# Reading an antibody interface on a helix-turn-helix regulator

The surface this antibody covers belongs to a helix-turn-helix transcriptional regulator from Cohnella. It spans a helical face, where small nonpolar side chains lie among glutamines and arginines, and continues onto neighbouring strands and loops.

Target sequence: MPATDREIDGAAECQSAIEEVLEVIGGKWSFLVIAHLKGSPVRFNELKRRIAGISTQSLAVFLRQLERSGIVRREVFPTLPVTVEYSLTEKGMDYAGLIEAIRRCGIKWRGGAQ

Starting antibody Fv: VH: DVQLQESGPSLVKPSQTLSLTCSVTGDSITNGFWSWIRKFPGNRLEYMGFVLEEGDTYYNPSLKSRISITRDTSKNQYYLDLNSVTTEDTATYYCANDFLDYWGQGTLVTVSA VL: DIVLTQSPATLSVTPGNSVSLSCRASQSVSKSLHWYQQKSHESPRLLIKYASKLASGIPSRFSGSGSGTDFTLSINSVETEDFGMYFCQQGYDGPFTFGGGTKLEIK

The predicted pose of the binder on its target:
Amino acid sequence: MPATDREIDGAAECQSAIEEVLEVIGGKWSFLVIAHLKGSPVRFNELKRRIAGISTQSLAVFLRQLERSGIVRREVFPTLPVTVEYSLTEKGMDYAGLIEAIRRCGIKWRGGAQ
Amino acid sequence: DVQLQESGPSLVKPSQTLSLTCSVTGDSITNGFWSWIRKFPGNRLEYMGFVLEEGDTYYNPSLKSRISITRDTSKNQYYLDLNSVTTEDTATYYCANDFLDYWGQGTLVTVSA
Amino acid sequence: DIVLTQSPATLSVTPGNSVSLSCRASQSVSKSLHWYQQKSHESPRLLIKYASKLASGIPSRFSGSGSGTDFTLSINSVETEDFGMYFCQQGYDGPFTFGGGTKLEIK
């Protein structure tokens, strides 16, 4: 990647990319939903059980938002009745890593700096 | 593109069950969740609830004891049943998708003796 | 439930002028505030999603702003097809709720 192309586009593209990420992870439940999807694929009601206090409406909304953003993969299986599973995409795994870094940073500085 | 269309009776008597069908084309109802909304005389909108792909539901607490939302994936349709209606349930009923960016045309249901 | 209060209830405007419509939430909804237009005998149409993002196919004369509890829909140079009802809707928490609407009418 040429250094000059990155430098020309850098400030505006960087700010836009950061804002996109912050909008996703700044959602009320987005942290917890992404964090609980890091493992094996999971069905809706199991994910709801893993996230204390989340309502069906909130979970449905955040999963669908994350799916449309390319963070969550939704797979439909032709069972009787139909089975649906949720997991993270490659982009979603990057977001999960970012969330873990934010969590670690927050814990590290909680007692000493504001 | 996604199209939704409500169908059902336009007149229901008090104490009966209001039953509506939403037919969806251009998308599978196993994708996301699918909503019912109503608009009362005087332009007040109320979100009624939704059904998820596996049949799980969410109902507005104001309606929880009276509302049932179901679906039939083979017909790509989902349904509203509202029990024990009164004249206060007179409204235009809409079906819509999850983020309310696609709406049906709406159907006026009048509840009267 | 999160109450959305829209003002004014009615707004009269001459085509070509600009207007702003207000929506105030009873508690923070962050940016989960959406705007709809509904003309007579039509279904609601999504205009603005997440406070400021223009929905697909919506003219750029529409814009939205705000976060938390105070939100504004702006229409630059109102056109005759813009008259009708405007609703805000929150998708943040609890049941989705709608504002009471603002009627935009010709002056």
């Amino acid at each position: 990647m040429p250094a000059t192309d990155r430098e020309i586009d850098g400030a505006a593209e960087c700010q836009s990319a950061i804002e996109e990420v912050l909008e996703v992870i700044g959602g009320k439940w987005s942290f917890l939903v992404i964090a609980h999807l890091k493992g094996s694929p999971v069905r809706f009601n199991e994910l709801k059980r893993r996230i204390a206090g989340i309502s069906t409406q909130s979970l449905a909304v955040f999963l669908r938002q994350l799916e449309r953003s390319g963070i969550v993969r939704r797979e439909v299986f032709p069972t009787l009745p139909v089975t649906v599973e949720y997991s993270l995409t490659e982009k979603g795994m990057d977001y999960a890593g970012l969330i873990e870094a934010i969590r670690r940073c927050g814990i590290k500085w909680r007692g000493g700096a504001q | 593109d996604v199209q939704l269309q409500e169908s059902g009776p336009s007149l229901v008597k008090p104490s009966q069950t209001l039953s509506l069908t939403c037919s969806v084309t251009g998308d599978s109802i196993t994708n996301g969740f699918w909503s019912w909304i109503r608009k009362f005389p005087g332009n007040r909108l109320e979100y009624m609830g939704f059904v998820l792909e596996e049949g799980d539901t969410y109902y507005n607490p104001s309606l929880k004891s009276r509302i049932s939302i179901t679906r039939d994936t083979s017909k790509n349709q989902y349904y509203l049943d509202l029990n024990s209606v009164t004249t206060e349930d007179t409204a235009t009923y809409y079906c819509a998708n999850d983020f309310l960016d696609y709406w049906g045309q709406g159907t006026l249901v009048t509840v009267s003796a | 439930d999160i109450v959305l209060t829209q003002s004014p209830a009615t707004l009269s405007v001459t085509p070509g002028n600009s207007v702003s419509l207000s929506c105030r939430a009873s508690q923070s909804v962050s940016k989960s505030l959406h705007w709809y237009q509904q003309k007579s005998h039509e279904s609601p149409r999504l205009l603005i999603k997440y406070a400021s993002k223009l929905a697909s196919g919506i003219p750029s004369r529409f814009s939205g702003s705000g976060s938390g509890t105070d939100f504004t829909l702006s229409i630059n140079s109102v056109e005759t097809e813009d008259f009708g009802m405007y609703f805000c809707q929150q998708g943040y928490d609890g049941p989705f709720t709608f504002g009471g609407g603002t009627k935009l009418e010709i002056k």

Every structure and outcome here comes from computation, and none from an experiment. Antibody residues carry H: for the heavy chain or L: for the light chain, while target residues have no prefix. Numbering runs sequentially along each chain, without a standard antibody scheme. Each round makes a mutation in the current lead, the best design so far, and is judged against it.

## Round 1: L:S30->I

Q: What happens when L:S30->I puts a larger, nonpolar side chain in CDR-L1?

A: Predicted binding is essentially unchanged. The serine has no consistent contact with the target, and isoleucine only grazes G26, probably burying too little surface to matter. The starting design remains the lead.

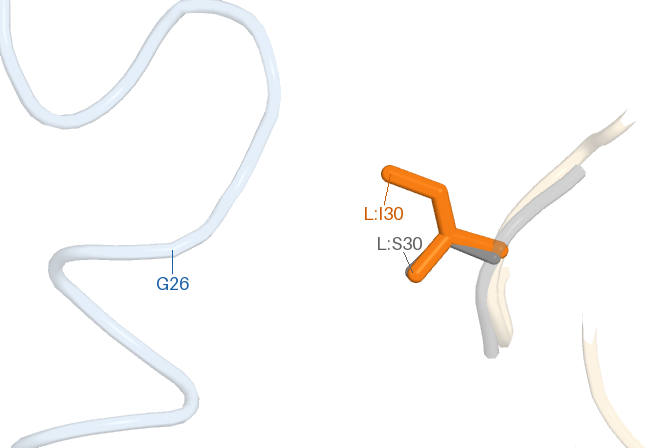
L:S30->I is shown near G26, with the old side chain in gray, the new one in orange and the target in blue. Each close-up shows one of several predicted models, with close polar atoms joined by dashes; the text follows the consensus of the predictions, so the two can differ.

## Round 2: H:F50->T

Q: How does the design respond to H:F50->T in CDR-H2?

A: Predicted affinity is far lower, and the mutation is dropped. The phenylalanine ring lies against T56, Q57 and A60 on a target helix. With threonine, the complex cannot be modelled reliably. A short, partly polar side chain probably cannot cover the same stretch.

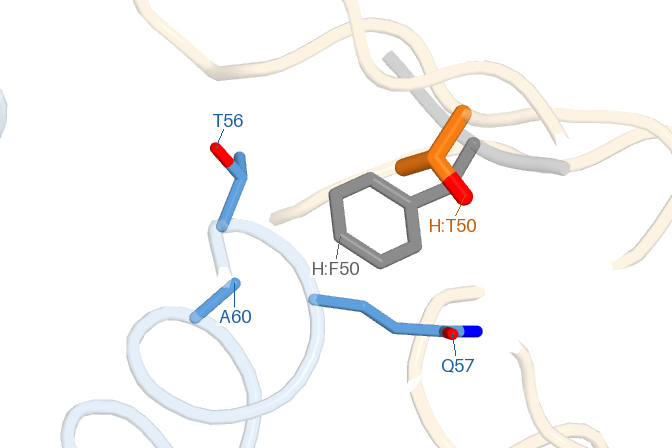
H:F50->T is shown with target residues T56, Q57 and A60.

## Round 3: H:F33->L

Q: In CDR-H1, H:F33->L exchanges a ring for a branched side chain. What follows?

A: A large predicted loss follows, so phenylalanine stays. Its ring rests on A60 and V61, whereas the leucine variant has no dependable placement. Both residues are hydrophobic, which suggests that the ring's size and flat shape matter.

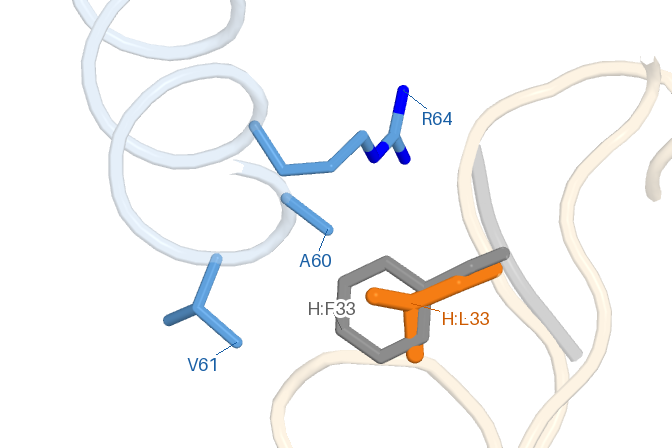
H:F33->L appears beside target residues A60, V61 and R64.

## Round 4: H:F50->G

Q: What does H:F50->G, which removes this CDR-H2 side chain, do?

A: It is predicted to impair binding and is set aside. Glycine has nothing to lay across T56, Q57 and A60, and it may also loosen the backbone. The modelled arrangement is uncertain, so contacts cannot explain why the loss is smaller than with threonine.

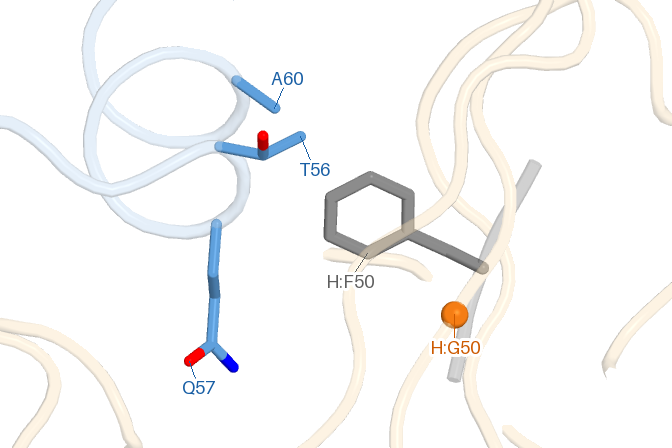
H:F50->G is drawn with T56, Q57 and A60 of the target.

## Round 5: H:F33->Y

Q: H:F33->Y adds a hydroxyl to the CDR-H1 ring. How does it fare?

A: Predicted binding is reduced, and the lead stays as it is. The variant's contacts cannot be assigned with confidence. Because the original ring meets nonpolar A60 and V61, the hydroxyl may crowd the site or be buried without a hydrogen-bond partner.

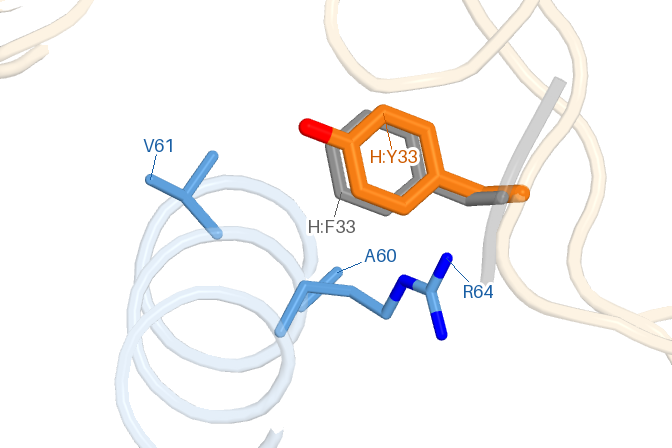
H:F33->Y is shown alongside target residues A60, V61 and R64.

## Round 6: H:L52->N

Q: What is the effect of H:L52->N, a polar replacement of similar size in CDR-H2?

A: It is expected to hurt and is not kept. Leucine makes a hydrophobic contact with F44, and no reliable arrangement emerges for asparagine. An amide is plausibly a poor partner here, since it would give up water to face a nonpolar ring.

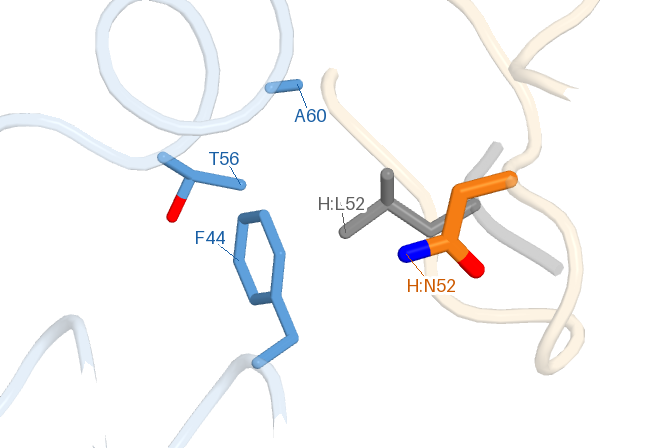
H:L52->N appears with target residues F44, T56 and A60.

## Round 7: L:F96->E

Q: What happens when L:F96->E brings a negative charge into CDR-L3?

A: Predicted affinity falls sharply, so the lead keeps phenylalanine. That ring sits against Q57 and V61, on the helix also held by H:F33 and H:F50. The variant's placement is unresolved, but glutamate probably sacrifices this packing and puts a charge beside nonpolar V61.

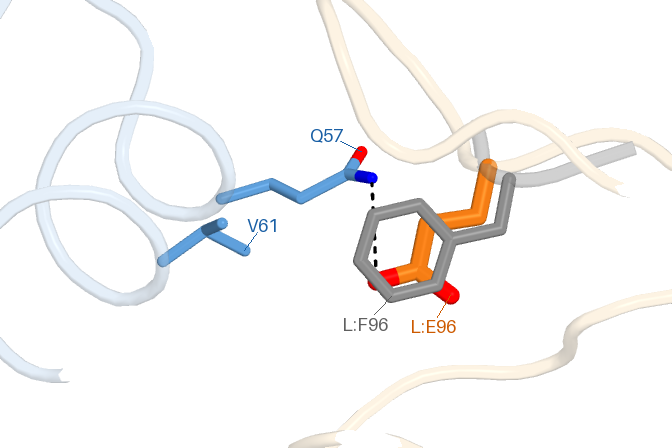
L:F96->E is drawn beside target residues Q57 and V61.

## Round 8: H:F50->W

Q: How does a larger aromatic side chain, H:F50->W, fare in CDR-H2?

A: The result is a predicted loss, and tryptophan is discarded. Its contacts are uncertain, but it may be too bulky for the space beside T56, Q57 and A60. With both smaller and larger replacements falling short, this position seems to need a close fit.

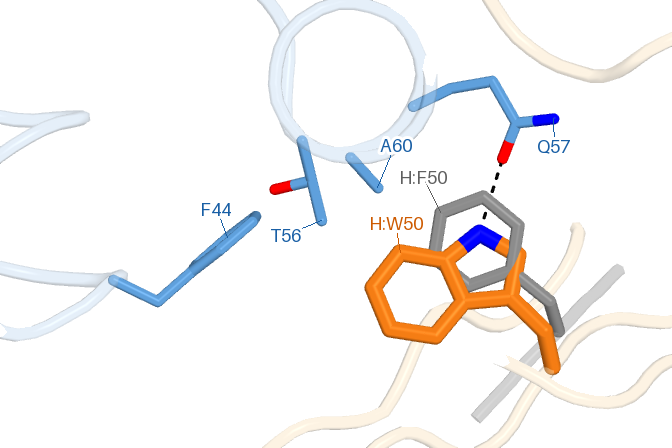
H:F50->W is shown among target residues F44, T56, Q57 and A60.

## Round 9: H:Y58->L

Q: Further along CDR-H2, what comes of H:Y58->L?

A: Predicted affinity is lower, and tyrosine is retained. It both leans on Q57 and forms a hydrogen bond with it. Leucine has neither the flat ring nor the hydroxyl, a likely reason for the loss, although the variant yields no trustworthy structure to check.

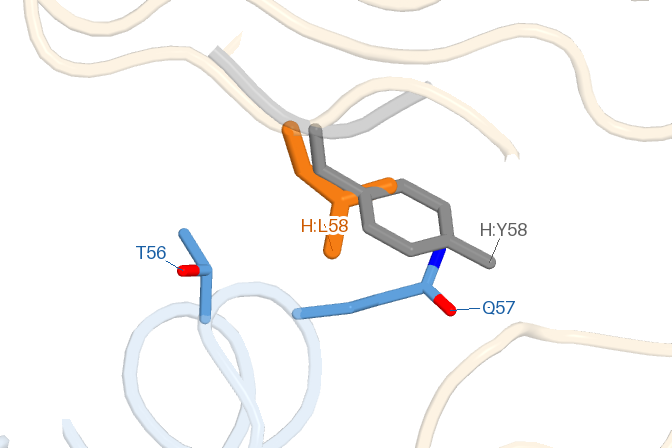
H:Y58->L appears next to target residues T56 and Q57.

## Round 10: L:Y50->K

Q: L:Y50->K places a positive charge in CDR-L2. What is the result?

A: Predicted binding stays about the same, and the mutation is not adopted. Tyrosine rests against Q65, while lysine only brushes Q65 and E23, forming no salt bridge with the acid. This ring appears more dispensable than those tested so far.

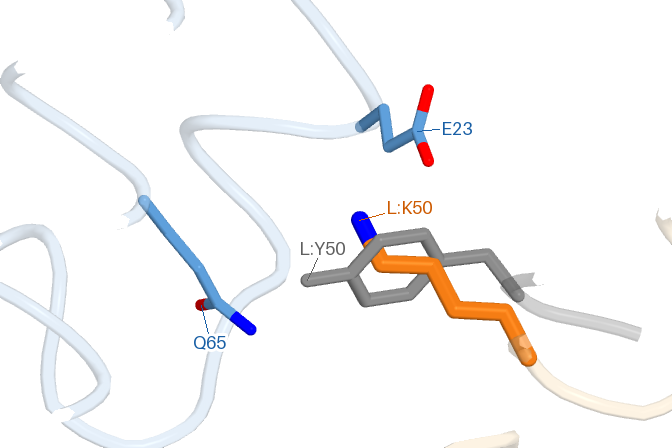
L:Y50->K is drawn with target residues E23 and Q65.

## Round 11: H:E54->N

Q: What does H:E54->N, a shorter and neutral replacement in CDR-H2, change?

A: It makes little difference to predicted affinity, so glutamate stays. Glutamate forms a salt bridge with R43, lies against T83 and V84, and hydrogen-bonds to the V84 backbone. Asparagine merely skims V82. The contacts do not explain the tie, though the cost of pulling a charge out of water may offset what glutamate gains.

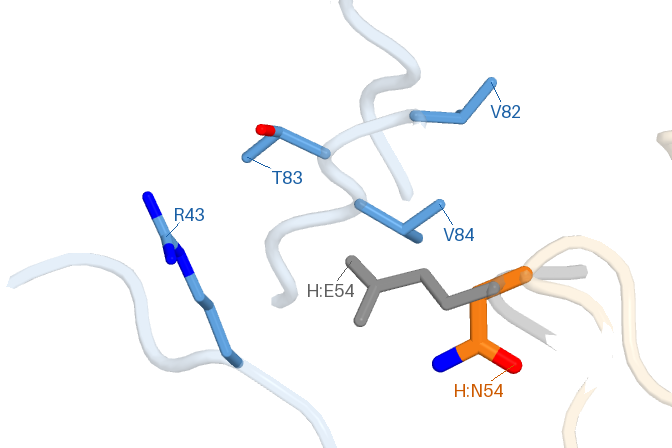
H:E54->N is shown with target residues R43, V82, T83 and V84.

## Round 12: H:F99->L

Q: In CDR-H3, how does the design respond to H:F99->L?

A: The mutation is predicted to improve binding, and this variant becomes the current lead. Phenylalanine touches V61, R64, Q65 and R68, while leucine settles against R64 and R68. A narrower footprint does not itself explain a gain. Perhaps leucine fits more easily along the nonpolar stems of these arginines, whose charged ends pair with nearby antibody aspartates.

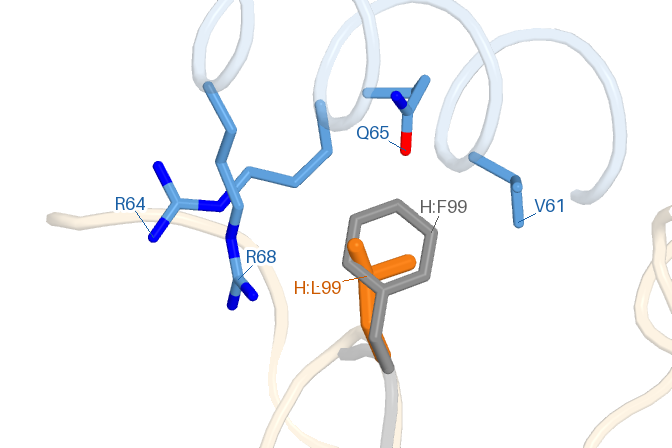
H:F99->L appears among target residues V61, R64, Q65 and R68.

## Round 13: H:L52->F

Q: What happens when H:L52->F adds a ring to CDR-H2?

A: Predicted binding is reduced, and leucine remains. Phenylalanine keeps the F44 contact and reaches T56, but H:E54 loses its packing against T83 and V84. The extra bulk may shift the loop. Together with round 6, this suggests a site suited to a medium-sized hydrophobic residue.

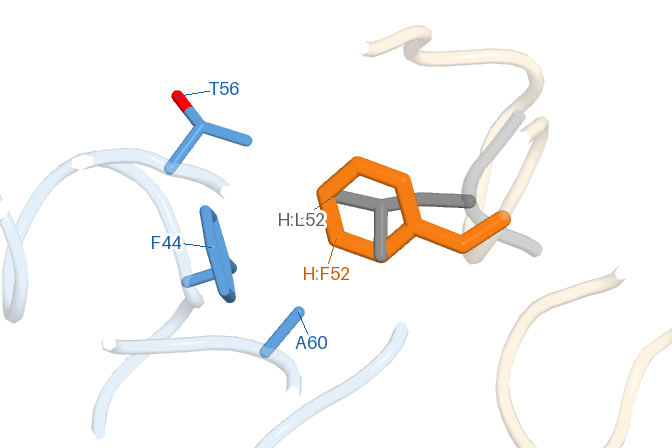
H:L52->F is drawn near target residues F44, T56 and A60.

## Round 14: H:E53->L

Q: At the next CDR-H2 position, what comes of replacing an acid with H:E53->L?

A: A large predicted gain makes this the current lead, with H:L99 carried along. Glutamate forms a salt bridge with R74, hydrogen-bonds to Y86 and touches V84. Leucine gives up the polar bonds and nestles against V76, V82 and V84. Covering this hydrophobic patch is probably worth more than the charge pair, which has to compete with water.

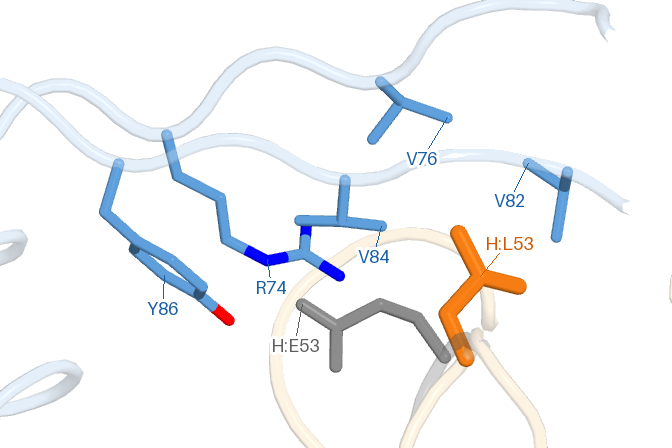
H:E53->L is shown with target residues R74, V76, V82, V84 and Y86.

## Round 15: H:F33->L

Q: How does H:F33->L in CDR-H1 fare on the current lead?

A: It is again expected to hurt, though less severely than in round 3, and is dropped. Phenylalanine now reaches R64 as well as A60 and V61, while leucine misses R64. H:E54 also loses its R43 salt bridge, its T83 contact and its bond to the V84 backbone. Given the tie in round 11, losing the ring is the likelier cause.

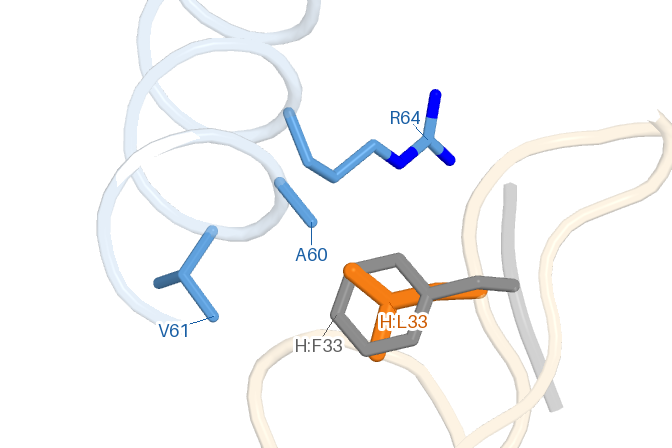
H:F33->L is drawn alongside target residues A60, V61 and R64.

## Round 16: L:Y92->G

Q: What is the effect of removing a CDR-L3 side chain with L:Y92->G?

A: Predicted binding is about level, and the lead keeps tyrosine. Its ring lies along K28, whereas glycine makes no lasting contact. H:E54 sheds the same interactions as in round 15, suggesting that neither those nor the packing against K28 contributes much overall.

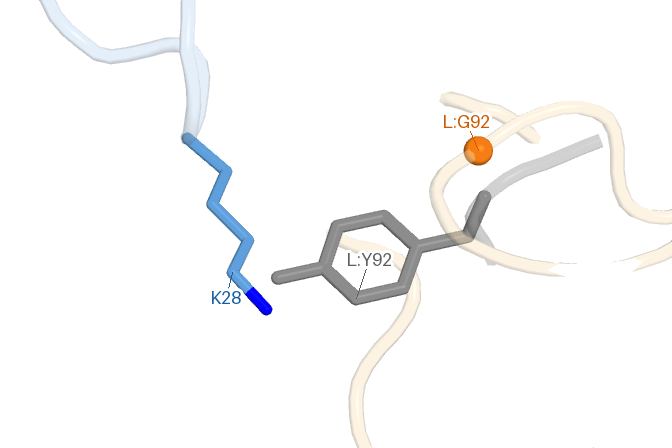
L:Y92->G appears beside target residue K28.

## Round 17: L:S30->I

Q: What does L:S30->I in CDR-L1 do on the current lead?

A: Predicted affinity is again about the same, and serine stays. Neither side chain holds a stable contact with the target, so the position probably lies outside the working interface.

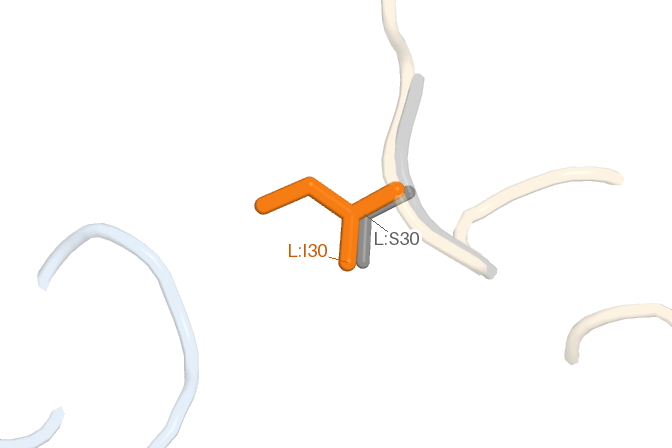
L:S30->I is shown with no target residue close enough to draw.

## The resulting design

The best design carries H:E53->L/H:F99->L. Its predicted affinity is far higher than that of the starting antibody, and its interface is modelled with confidence.

Final sequence: VH: DVQLQESGPSLVKPSQTLSLTCSVTGDSITNGFWSWIRKFPGNRLEYMGFVLLEGDTYYNPSLKSRISITRDTSKNQYYLDLNSVTTEDTATYYCANDLLDYWGQGTLVTVSA VL: DIVLTQSPATLSVTPGNSVSLSCRASQSVSKSLHWYQQKSHESPRLLIKYASKLASGIPSRFSGSGSGTDFTLSINSVETEDFGMYFCQQGYDGPFTFGGGTKLEIK

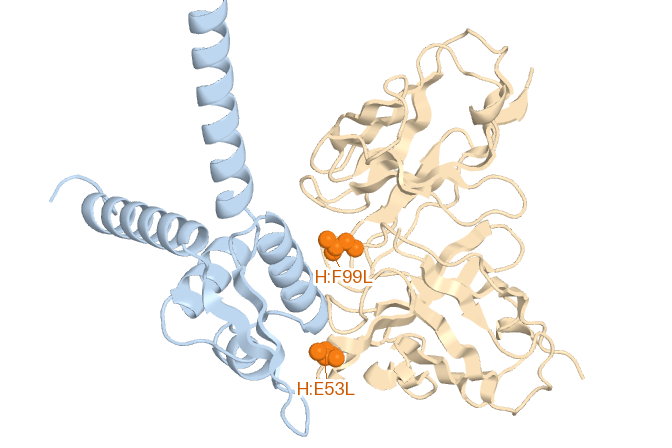
The whole final complex shows the target in pale blue and the antibody in pale orange, with the side chains from H:E53->L/H:F99->L as orange spheres.

## What this target wants from a binder

The predictions favor closely fitted aromatic rings over the helix bearing T56, Q57, A60 and V61. H:F33, H:F50, H:Y58 and L:F96 supply them, and every replacement tried lowers predicted affinity. Beside this core, leucine is favored at H:L52 against F44, at H:L53 on the patch of V76, V82 and V84, and at H:L99 along R64, Q65 and R68.

In the modelled complex, H:D98 pairs with R64 and R68, H:D101 with R68, and L:D93 with K28, but no mutation tests their worth. L:S30, L:Y50, L:Y92 and H:E54 each tolerate the one replacement tried, even when visible contacts disappear.

The predictions argue against shrinking the core rings, enlarging H:F33, H:F50 or H:L52, and placing polar or charged groups against the nonpolar patches. They most favor well-sized hydrophobic side chains, even where, as at H:L53, that costs a salt bridge.